# Editing a minibinder against a MoaD/ThiS family protein

The starting design was a helical minibinder of 86 residues, and it had no reliably defined position on its target, a MoaD/ThiS family protein from the TACK group of archaea. All complexes described here were modeled, and all binding outcomes are predictions drawn from them, not measurements.

Target sequence: MLGRAVRVVVRVYTSLREKLGWSSKEVEVAGERATLAQVLSSVEVLRDLVGERLLQDFIVLVNGRNARLLKGLETELADGDVVDVFPPAAGG

Starting binder sequence: NPGLSPAQRERHEMAREISQVIANEIDRQTDEAREVAVGIFLIMAKAMKVKNAEKVIKKFKKAIKKKDAKKAKEALDEFLQMVMNQ

In silico complex, binder last:
Amino acid sequence: MLGRAVRVVVRVYTSLREKLGWSSKEVEVAGERATLAQVLSSVEVLRDLVGERLLQDFIVLVNGRNARLLKGLETELADGDVVDVFPPAAGG
Amino acid sequence: NPGLSPAQRERHEMAREISQVIANEIDRQTDEAREVAVGIFLIMAKAMKVKNAEKVIKKFKKAIKKKDAKKAKEALDEFLQMVMNQ
């Protein structure tokens, strides 16, 4: 099927809402497969942070489960999945 | 009360959304989920700037440390009510 895409809802919280100017956004990844890394890389503020440290510093949930308990950034996402992103609690 | 500003409504909605995420983590009943729940709660507490929340925050952290999901959710609900009343 040509033109297939995986659509994921990304919800952001606290200071991320202020930095991005939105609280919820649908991210589309062309093709039949999408990874958490691909979805997070489409979010401007997070793009340059995508890597091992992002999941150490941020709390990222995929359908309510911590991505660190899944496959981390390589977690495969299905159409309609929800990703919640929380920035670090403390400064520094 | 019927005159909540748009900013107050947004604050209340965010608190309810975050509280549901915390409650879901508590229900997973694993050490990692409990750490996540505390982390998210502290992020919310800092963002909401609720007056006189020190006791409720301590109550939540204590319940999590004791793995008492019911008391953790009670403290979370108490905090949410403080947000709604301020």

Each candidate was made by editing the reference, meaning the best design up to that point, and was then compared with it. The starting design served as the first reference.

## 1. Positions 28 and 79

R to S at position 28 and F to L at position 79 were together predicted to strengthen binding greatly. The binder now had a defined placement, although neither S28 in helix 1 nor L79 in helix 4 kept steady contact with the target. Any benefit was presumably indirect, perhaps through the removal of bulk or altered helix packing. Both edits were carried forward in the new reference.

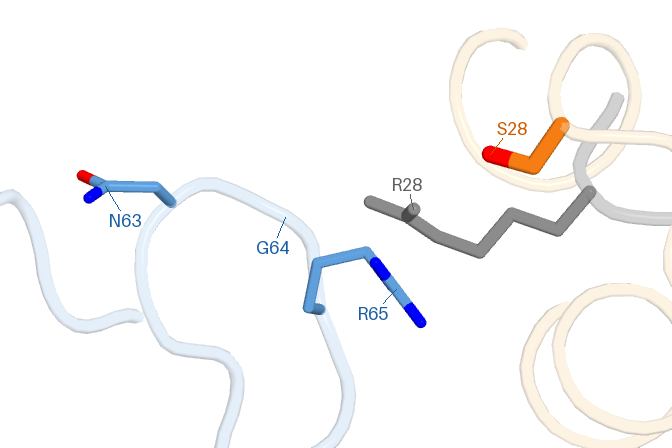
R to S at position 28 is shown with target N63, G64 and R65, with the old side chain gray, the new one orange and target residues blue. Here and below, any dashes link polar atoms that lie close in one sampled model; some don't hold up in repeat predictions, and the text doesn't count them.

## 2. Positions 14 and 17

With M to R at position 14 and E to K at position 17, computed binding went down sharply. In helix 1 of the reference, M14 packed against target Y13, T14 and R17, while binder E17 formed a salt bridge with that same arginine. The candidate could not be placed reliably, plausibly because it brought two positive charges toward a positive target residue.

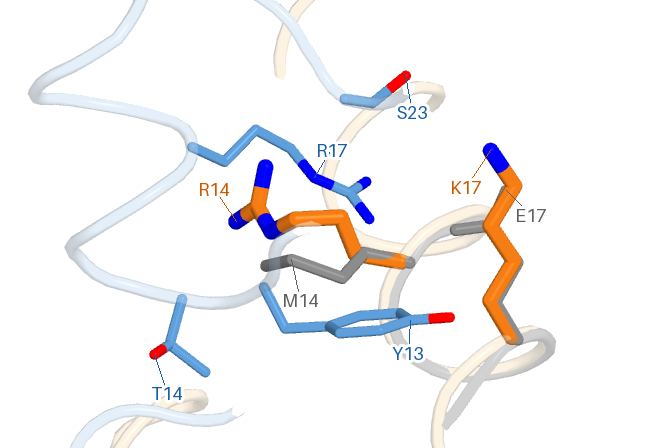
M to R at position 14 and E to K at position 17 are overlaid on the reference pose, with target Y13, T14, R17 and S23.

## 3. Positions 21 and 36

V to T at position 21, paired with V to S at position 36, was strongly disfavored by the calculation. Binder V21 had rested on target F86, and V36 in helix 2 on target L61 and N66. No clear binding arrangement remained. Both edits put hydroxyl groups into largely nonpolar contacts, where shedding water probably cost more than it returned.

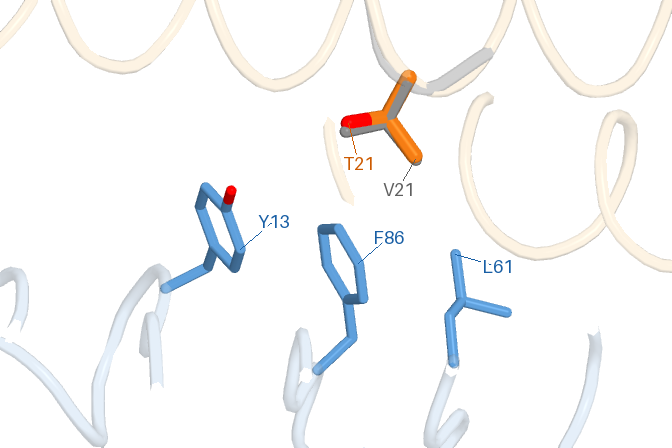
V to T at position 21 is overlaid on the reference pose, with target Y13, L61 and F86.

## 4. Positions 28 and 32

The candidate with S to K at position 28 and E to D at position 32 underperformed in silico. Unlike the serine, binder K28 hydrogen-bonded to the backbone of target G64, and binder D32 lay against target L69 as E32 had. These contacts did not explain the decline, and an added hydrogen bond was evidently no guarantee of improvement.

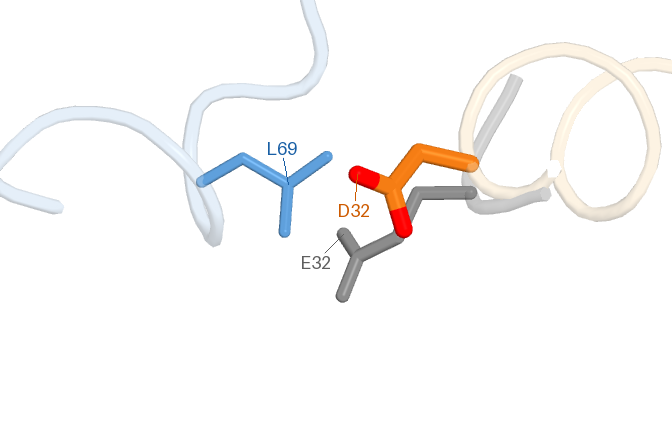
E to D at position 32 is shown with target L69.

## 5. Positions 10 and 13

E to K at position 10 and E to Q at position 13 were computed to be highly favorable. Neither helix 1 position touched the target consistently before or after, so direct contacts offered no explanation. The pair removed two negative charges and added a positive one, which may have altered longer-range electrostatics or the behavior of the helix. This candidate became the reference.

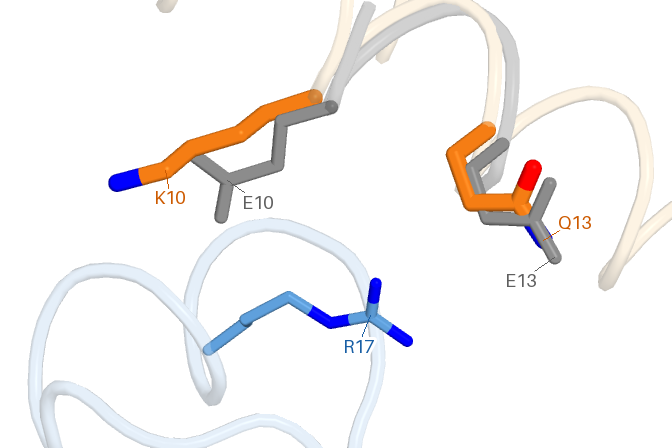
E to K at position 10 and E to Q at position 13 are shown with target R17.

## 6. Positions 32, 40 and 46

Combining E to D at position 32, I to M at position 40 and K to Q at position 46 was predicted to weaken binding severely. Along helix 2, E32 had met target L69, I40 had covered target I59 and F86, and K46 had lain against target A89 and A90. The binder's placement became uncertain. Flexible methionine may have fitted less well than branched isoleucine, but the three effects could not be separated.

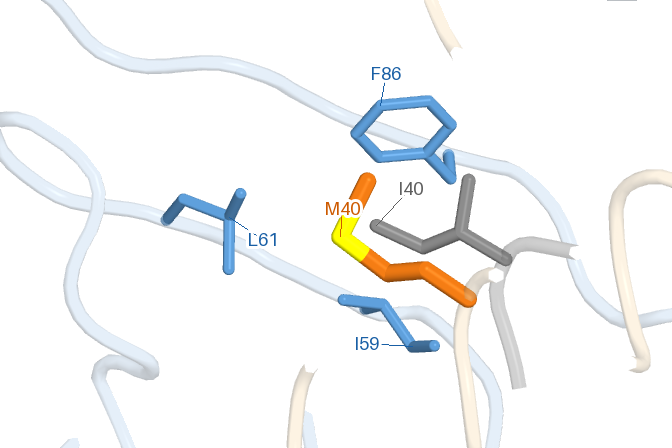
I to M at position 40 is shown with target I59, L61 and F86.

## 7. Positions 17 and 25

After E to Q at position 17 and E to R at position 25, computed binding went down steeply. Binder E17 had paired with target R17, whereas binder E25 had only grazed target L61 and G64. The binder shifted, and neither new residue found a lasting partner. Glutamine has roughly the shape of glutamate without its charge, making the lost salt bridge a likely contributor.

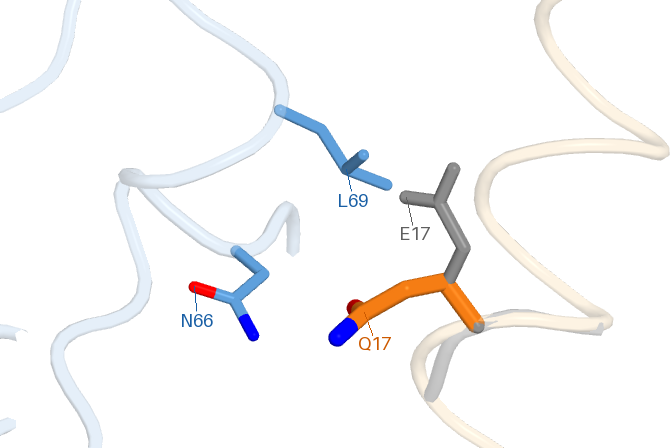
E to Q at position 17 is shown with target N66 and L69, with the old binder overlaid on the new pose.

## 8. Positions 17 and 36

E to Y at position 17 with V to A at position 36 was computed to be very unfavorable. The modeled complex no longer had a dependable geometry. Tyrosine could not reproduce the salt bridge to target R17, and alanine probably left a gap where valine had met target L61 and N66.

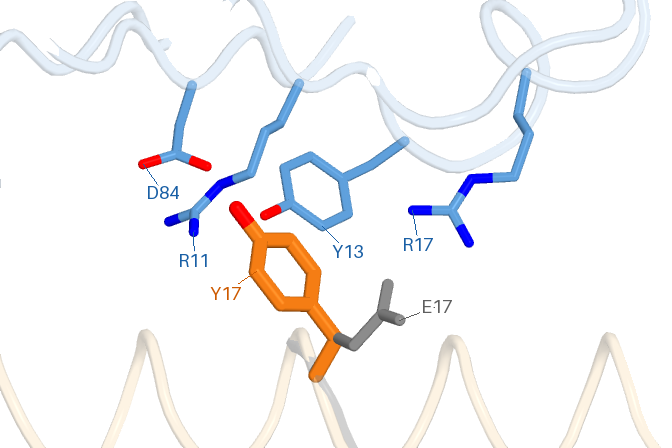
E to Y at position 17 is overlaid on the reference pose, with target R11, Y13, R17 and D84.

## 9. Positions 18 and 32

This candidate carried I to E at position 18 and E to M at position 32, and it underperformed badly in silico. Binder I18 had packed against the rings of target Y13 and F86, and binder E32 against target L69. No convincing placement emerged. The cost of burying a carboxylate against two aromatic rings was a plausible cause, though methionine may also have contributed.

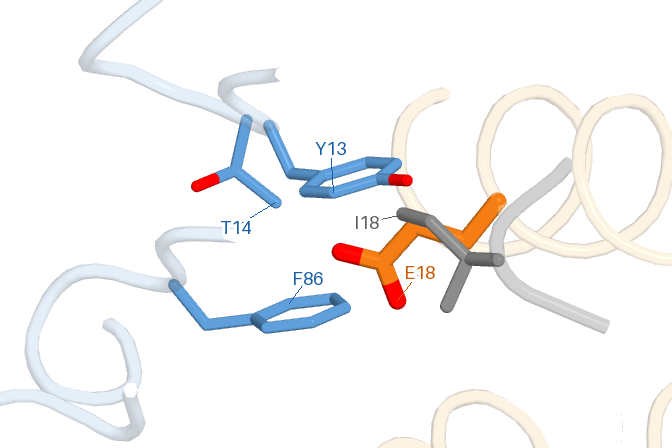
I to E at position 18 is shown with target Y13, T14 and F86.

## 10. Positions 32, 39 and 40

E to N at position 32, G to P at position 39 and I to Y at position 40 were heavily disfavored by the calculation. Binder E32 had touched target L69, G39 had brushed target I59, and I40 had sat on target I59 and F86. The candidate's position was unresolved. Proline lacks the backbone hydrogen that a helix uses for bonding and may have distorted helix 2, while tyrosine may have crowded the interface.

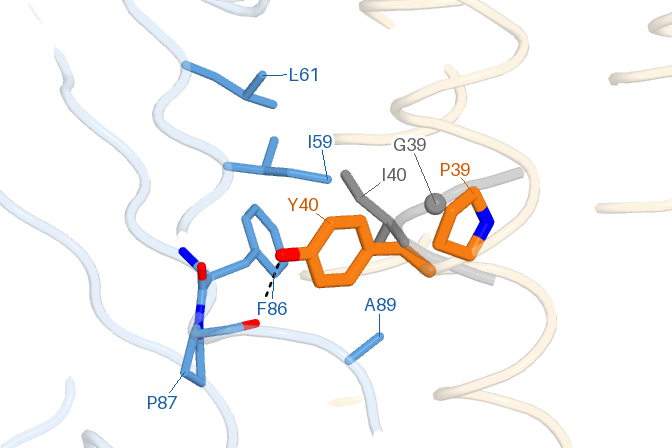
I to Y at position 40 and G to P at position 39 are shown with target I59, L61, F86, P87 and A89.

## 11. Positions 21 and 32

V to W at position 21 and E to Y at position 32 were predicted to weaken binding greatly. The original side chains had contacted target F86 and L69, respectively, and with the two aromatic replacements the binder lacked a defined site. Tryptophan was probably too large for the space valine had filled, suggesting that size mattered along with hydrophobicity.

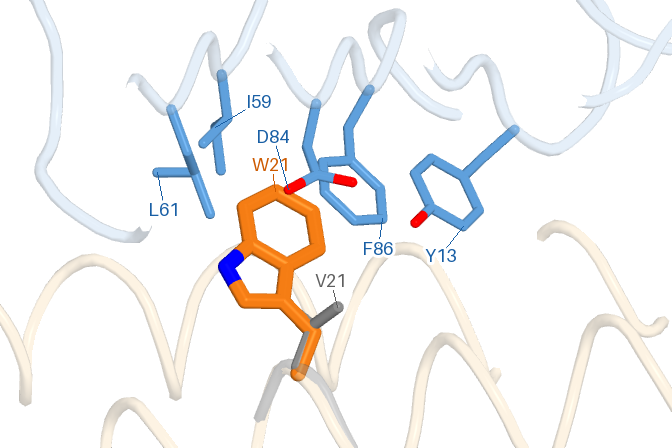
V to W at position 21 is overlaid on the reference pose, with target Y13, I59, L61, D84 and F86.

## 12. Positions 14 and 47

With M to N at position 14 and A to V at position 47, computed binding went far down. Binder N14 still reached target R17 but lost methionine's contacts with target Y13 and T14. Binder V47 kept alanine's contact with target T14 and added target A89. The short, polar asparagine may have given up more than valine gained, or valine's bulk may itself have been a burden.

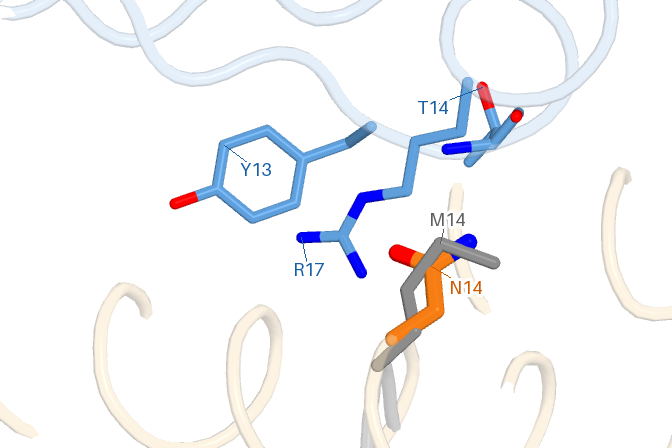
M to N at position 14 is shown with target Y13, T14 and R17.

## 13. Positions 14, 18 and 25

M to V at position 14, I to S at position 18 and E to Y at position 25 were computed to be strongly unfavorable. The binder sat differently: positions 14 and 18 left the patch around target Y13, with V14 meeting target R65 and S18 skimming target G64. Binder Y25 packed against target I59, P88 and A89 and hydrogen-bonded to the backbone of target P87 and A89. These new interactions apparently could not replace the original helix 1 packing.

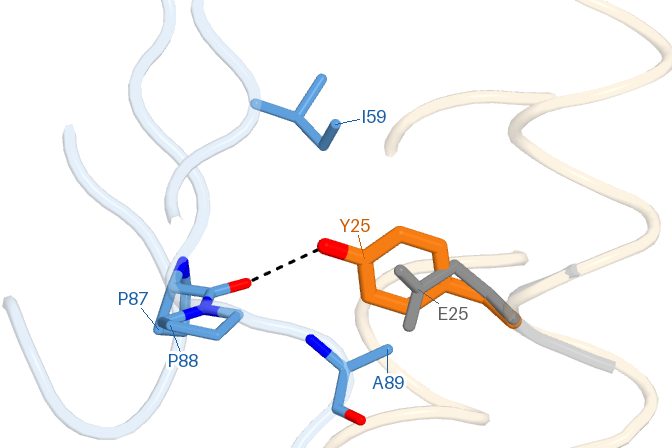
E to Y at position 25 is shown with target I59, P87, P88 and A89, with the old binder overlaid on the new pose.

## 14. Positions 25 and 40

The pairing of E to S at position 25 with I to Y at position 40 underperformed by a wide margin in silico. Its placement on the target was unreliable. Binder E25 had made only glancing contact with target L61 and G64, so the likelier problem was a bulky tyrosine where I40 had fitted against target I59 and F86. Candidate 10 agreed with this reading, although neither isolated the edit.

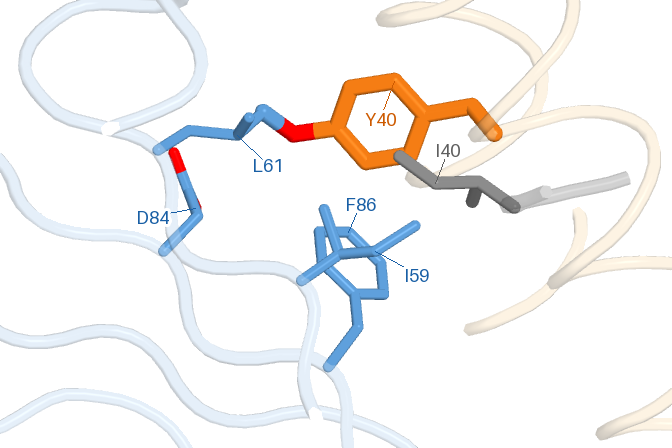
I to Y at position 40 is shown with target I59, L61, D84 and F86.

## 15. Positions 36 and 39

V to E at position 36 and G to E at position 39 were strongly disfavored by the calculation. Binder E36 packed against target N66, hydrogen-bonded to it and formed a salt bridge with target R68, while binder E39 rested on target I59. However, valine's contact with target L61 disappeared, as did that of binder K46 with target A89. The polar gains seemingly failed to repay the lost packing and the cost of placing charges beside nonpolar residues.

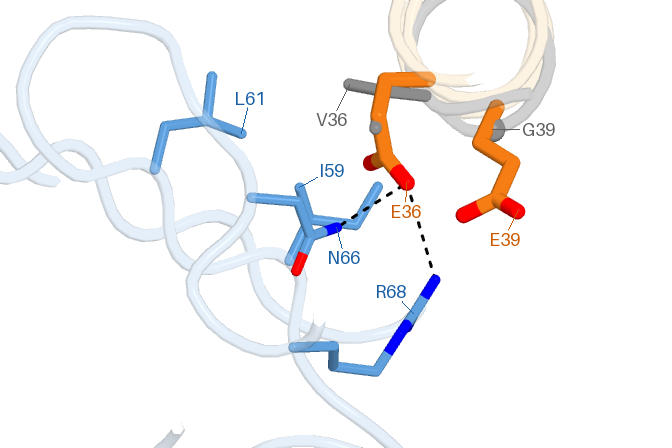
V to E at position 36 and G to E at position 39 are shown with target I59, L61, N66 and R68.

## 16. Positions 14, 36 and 39

M to D at position 14, V to N at position 36 and G to E at position 39 were predicted to weaken binding drastically. No well-defined complex resulted. The original residues had faced target Y13, L61 and I59, respectively, among other neighbors. Charged or polar replacements probably suited these largely hydrophobic surfaces poorly, as candidates 12 and 15 had suggested.

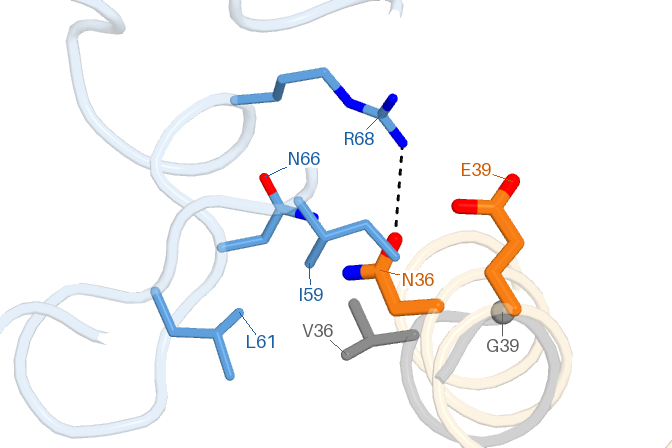
V to N at position 36 and G to E at position 39 are shown with target I59, L61, N66 and R68.

## 17. Positions 40, 46 and 47

Following I to V at position 40, K to R at position 46 and A to I at position 47, computed binding went down sharply. Binder I40 had contacted target I59 and F86, K46 target A89 and A90, and A47 target T14. Although each edit preserved chemical class, the binder lost its clear placement. Valine may have underfilled one site while isoleucine overfilled another.

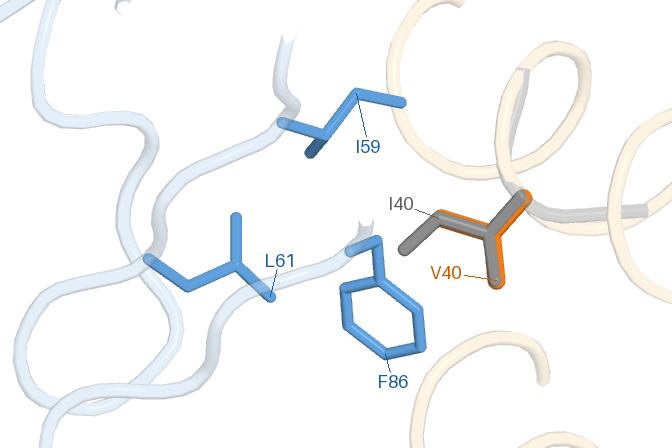
I to V at position 40 is overlaid on the reference pose, with target I59, L61 and F86.

## 18. Positions 19, 25 and 32

The candidate with S to A at position 19, E to Q at position 25 and E to D at position 32 outperformed the reference in silico. Where binder E25 had made only light contact, Q25 hydrogen-bonded to the backbone of target G64, plausibly because its amide can donate a hydrogen bond and a carboxylate cannot. Binder position 19 still had no stable target contact, though alanine may have steadied helix 1, and binder D32 preserved the packing against target L69. No single edit could be credited, and all three entered the reference.

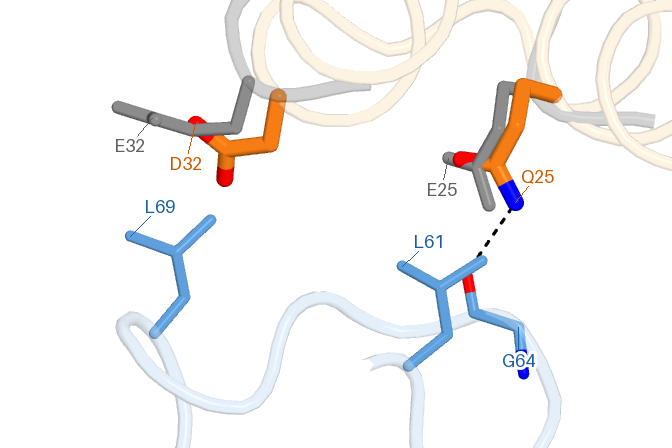
E to Q at position 25 and E to D at position 32 are shown with target L61, G64 and L69.

## 19. Positions 8 and 39

Q to E at position 8 and G to K at position 39 left computed binding essentially unchanged. Binder position 8 had no persistent target contact in either form. Binder K39 leaned on target I59, and binder D32 gained packing and a hydrogen bond with target N66. Meanwhile, binder V36 lost target L61 and binder I43 lost target I59. Gains and losses appeared to cancel, and the edits were not kept.

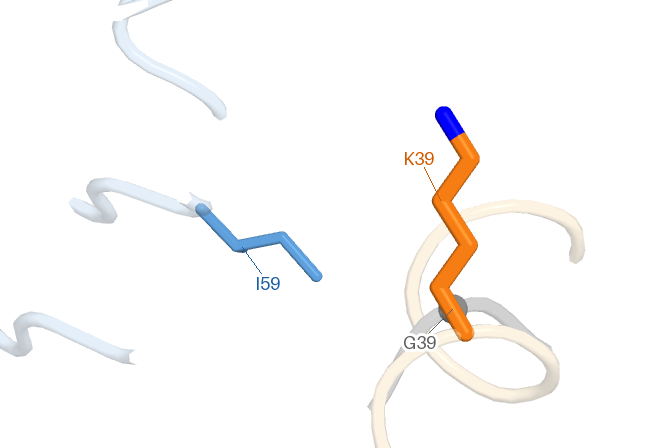
G to K at position 39 is shown with target I59.

## What the predictions favor against this target

Candidate 18 was the best design overall, combining its own edits with those of candidates 1 and 5. It had a confidently modeled interface and was predicted to bind far better than the starting design.

Final binder sequence: NPGLSPAQRKRHQMAREIAQVIANQIDSQTDDAREVAVGIFLIMAKAMKVKNAEKVIKKFKKAIKKKDAKKAKEALDELLQMVMNQ

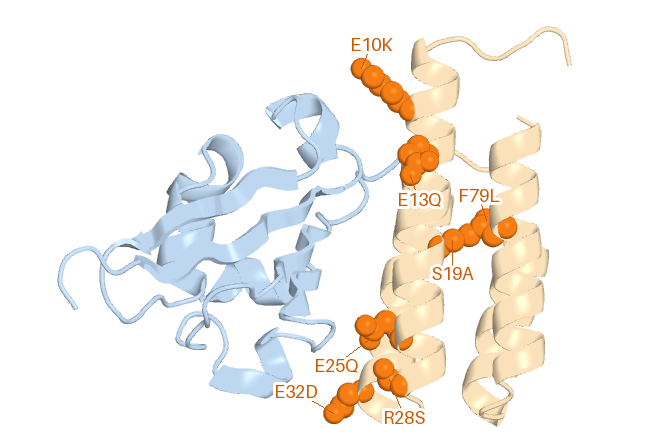
The whole final complex is shown with the target pale blue, the binder pale orange and the side chains that differ from the start as orange spheres.

The predictions favored two binder helices laying closely fitted nonpolar side chains across the target's strand residues Y13, I59, L61 and F86. Helix 1 supplied M14, I18 and V21, and helix 2 supplied V36, I40 and I43, with the small A47 against target T14.

Around this core, they favored an acid at binder position 17 for target R17 and an amide at position 25 for the backbone of target G64. Binder D32 lay against target L69, and the long side chain of binder K46 against target A89 and G91. Because edits always came in groups, these individual preferences remain inferences. Positions without direct contacts also deserve attention, since both large gains arose there.

The predictions argued against polar or charged residues in the hydrophobic core, loss of the negative charge at binder position 17, large aromatics at positions 21 and 40, and proline within helix 2. They favored preserving snug nonpolar packing over trading it for additional hydrogen bonds or salt bridges.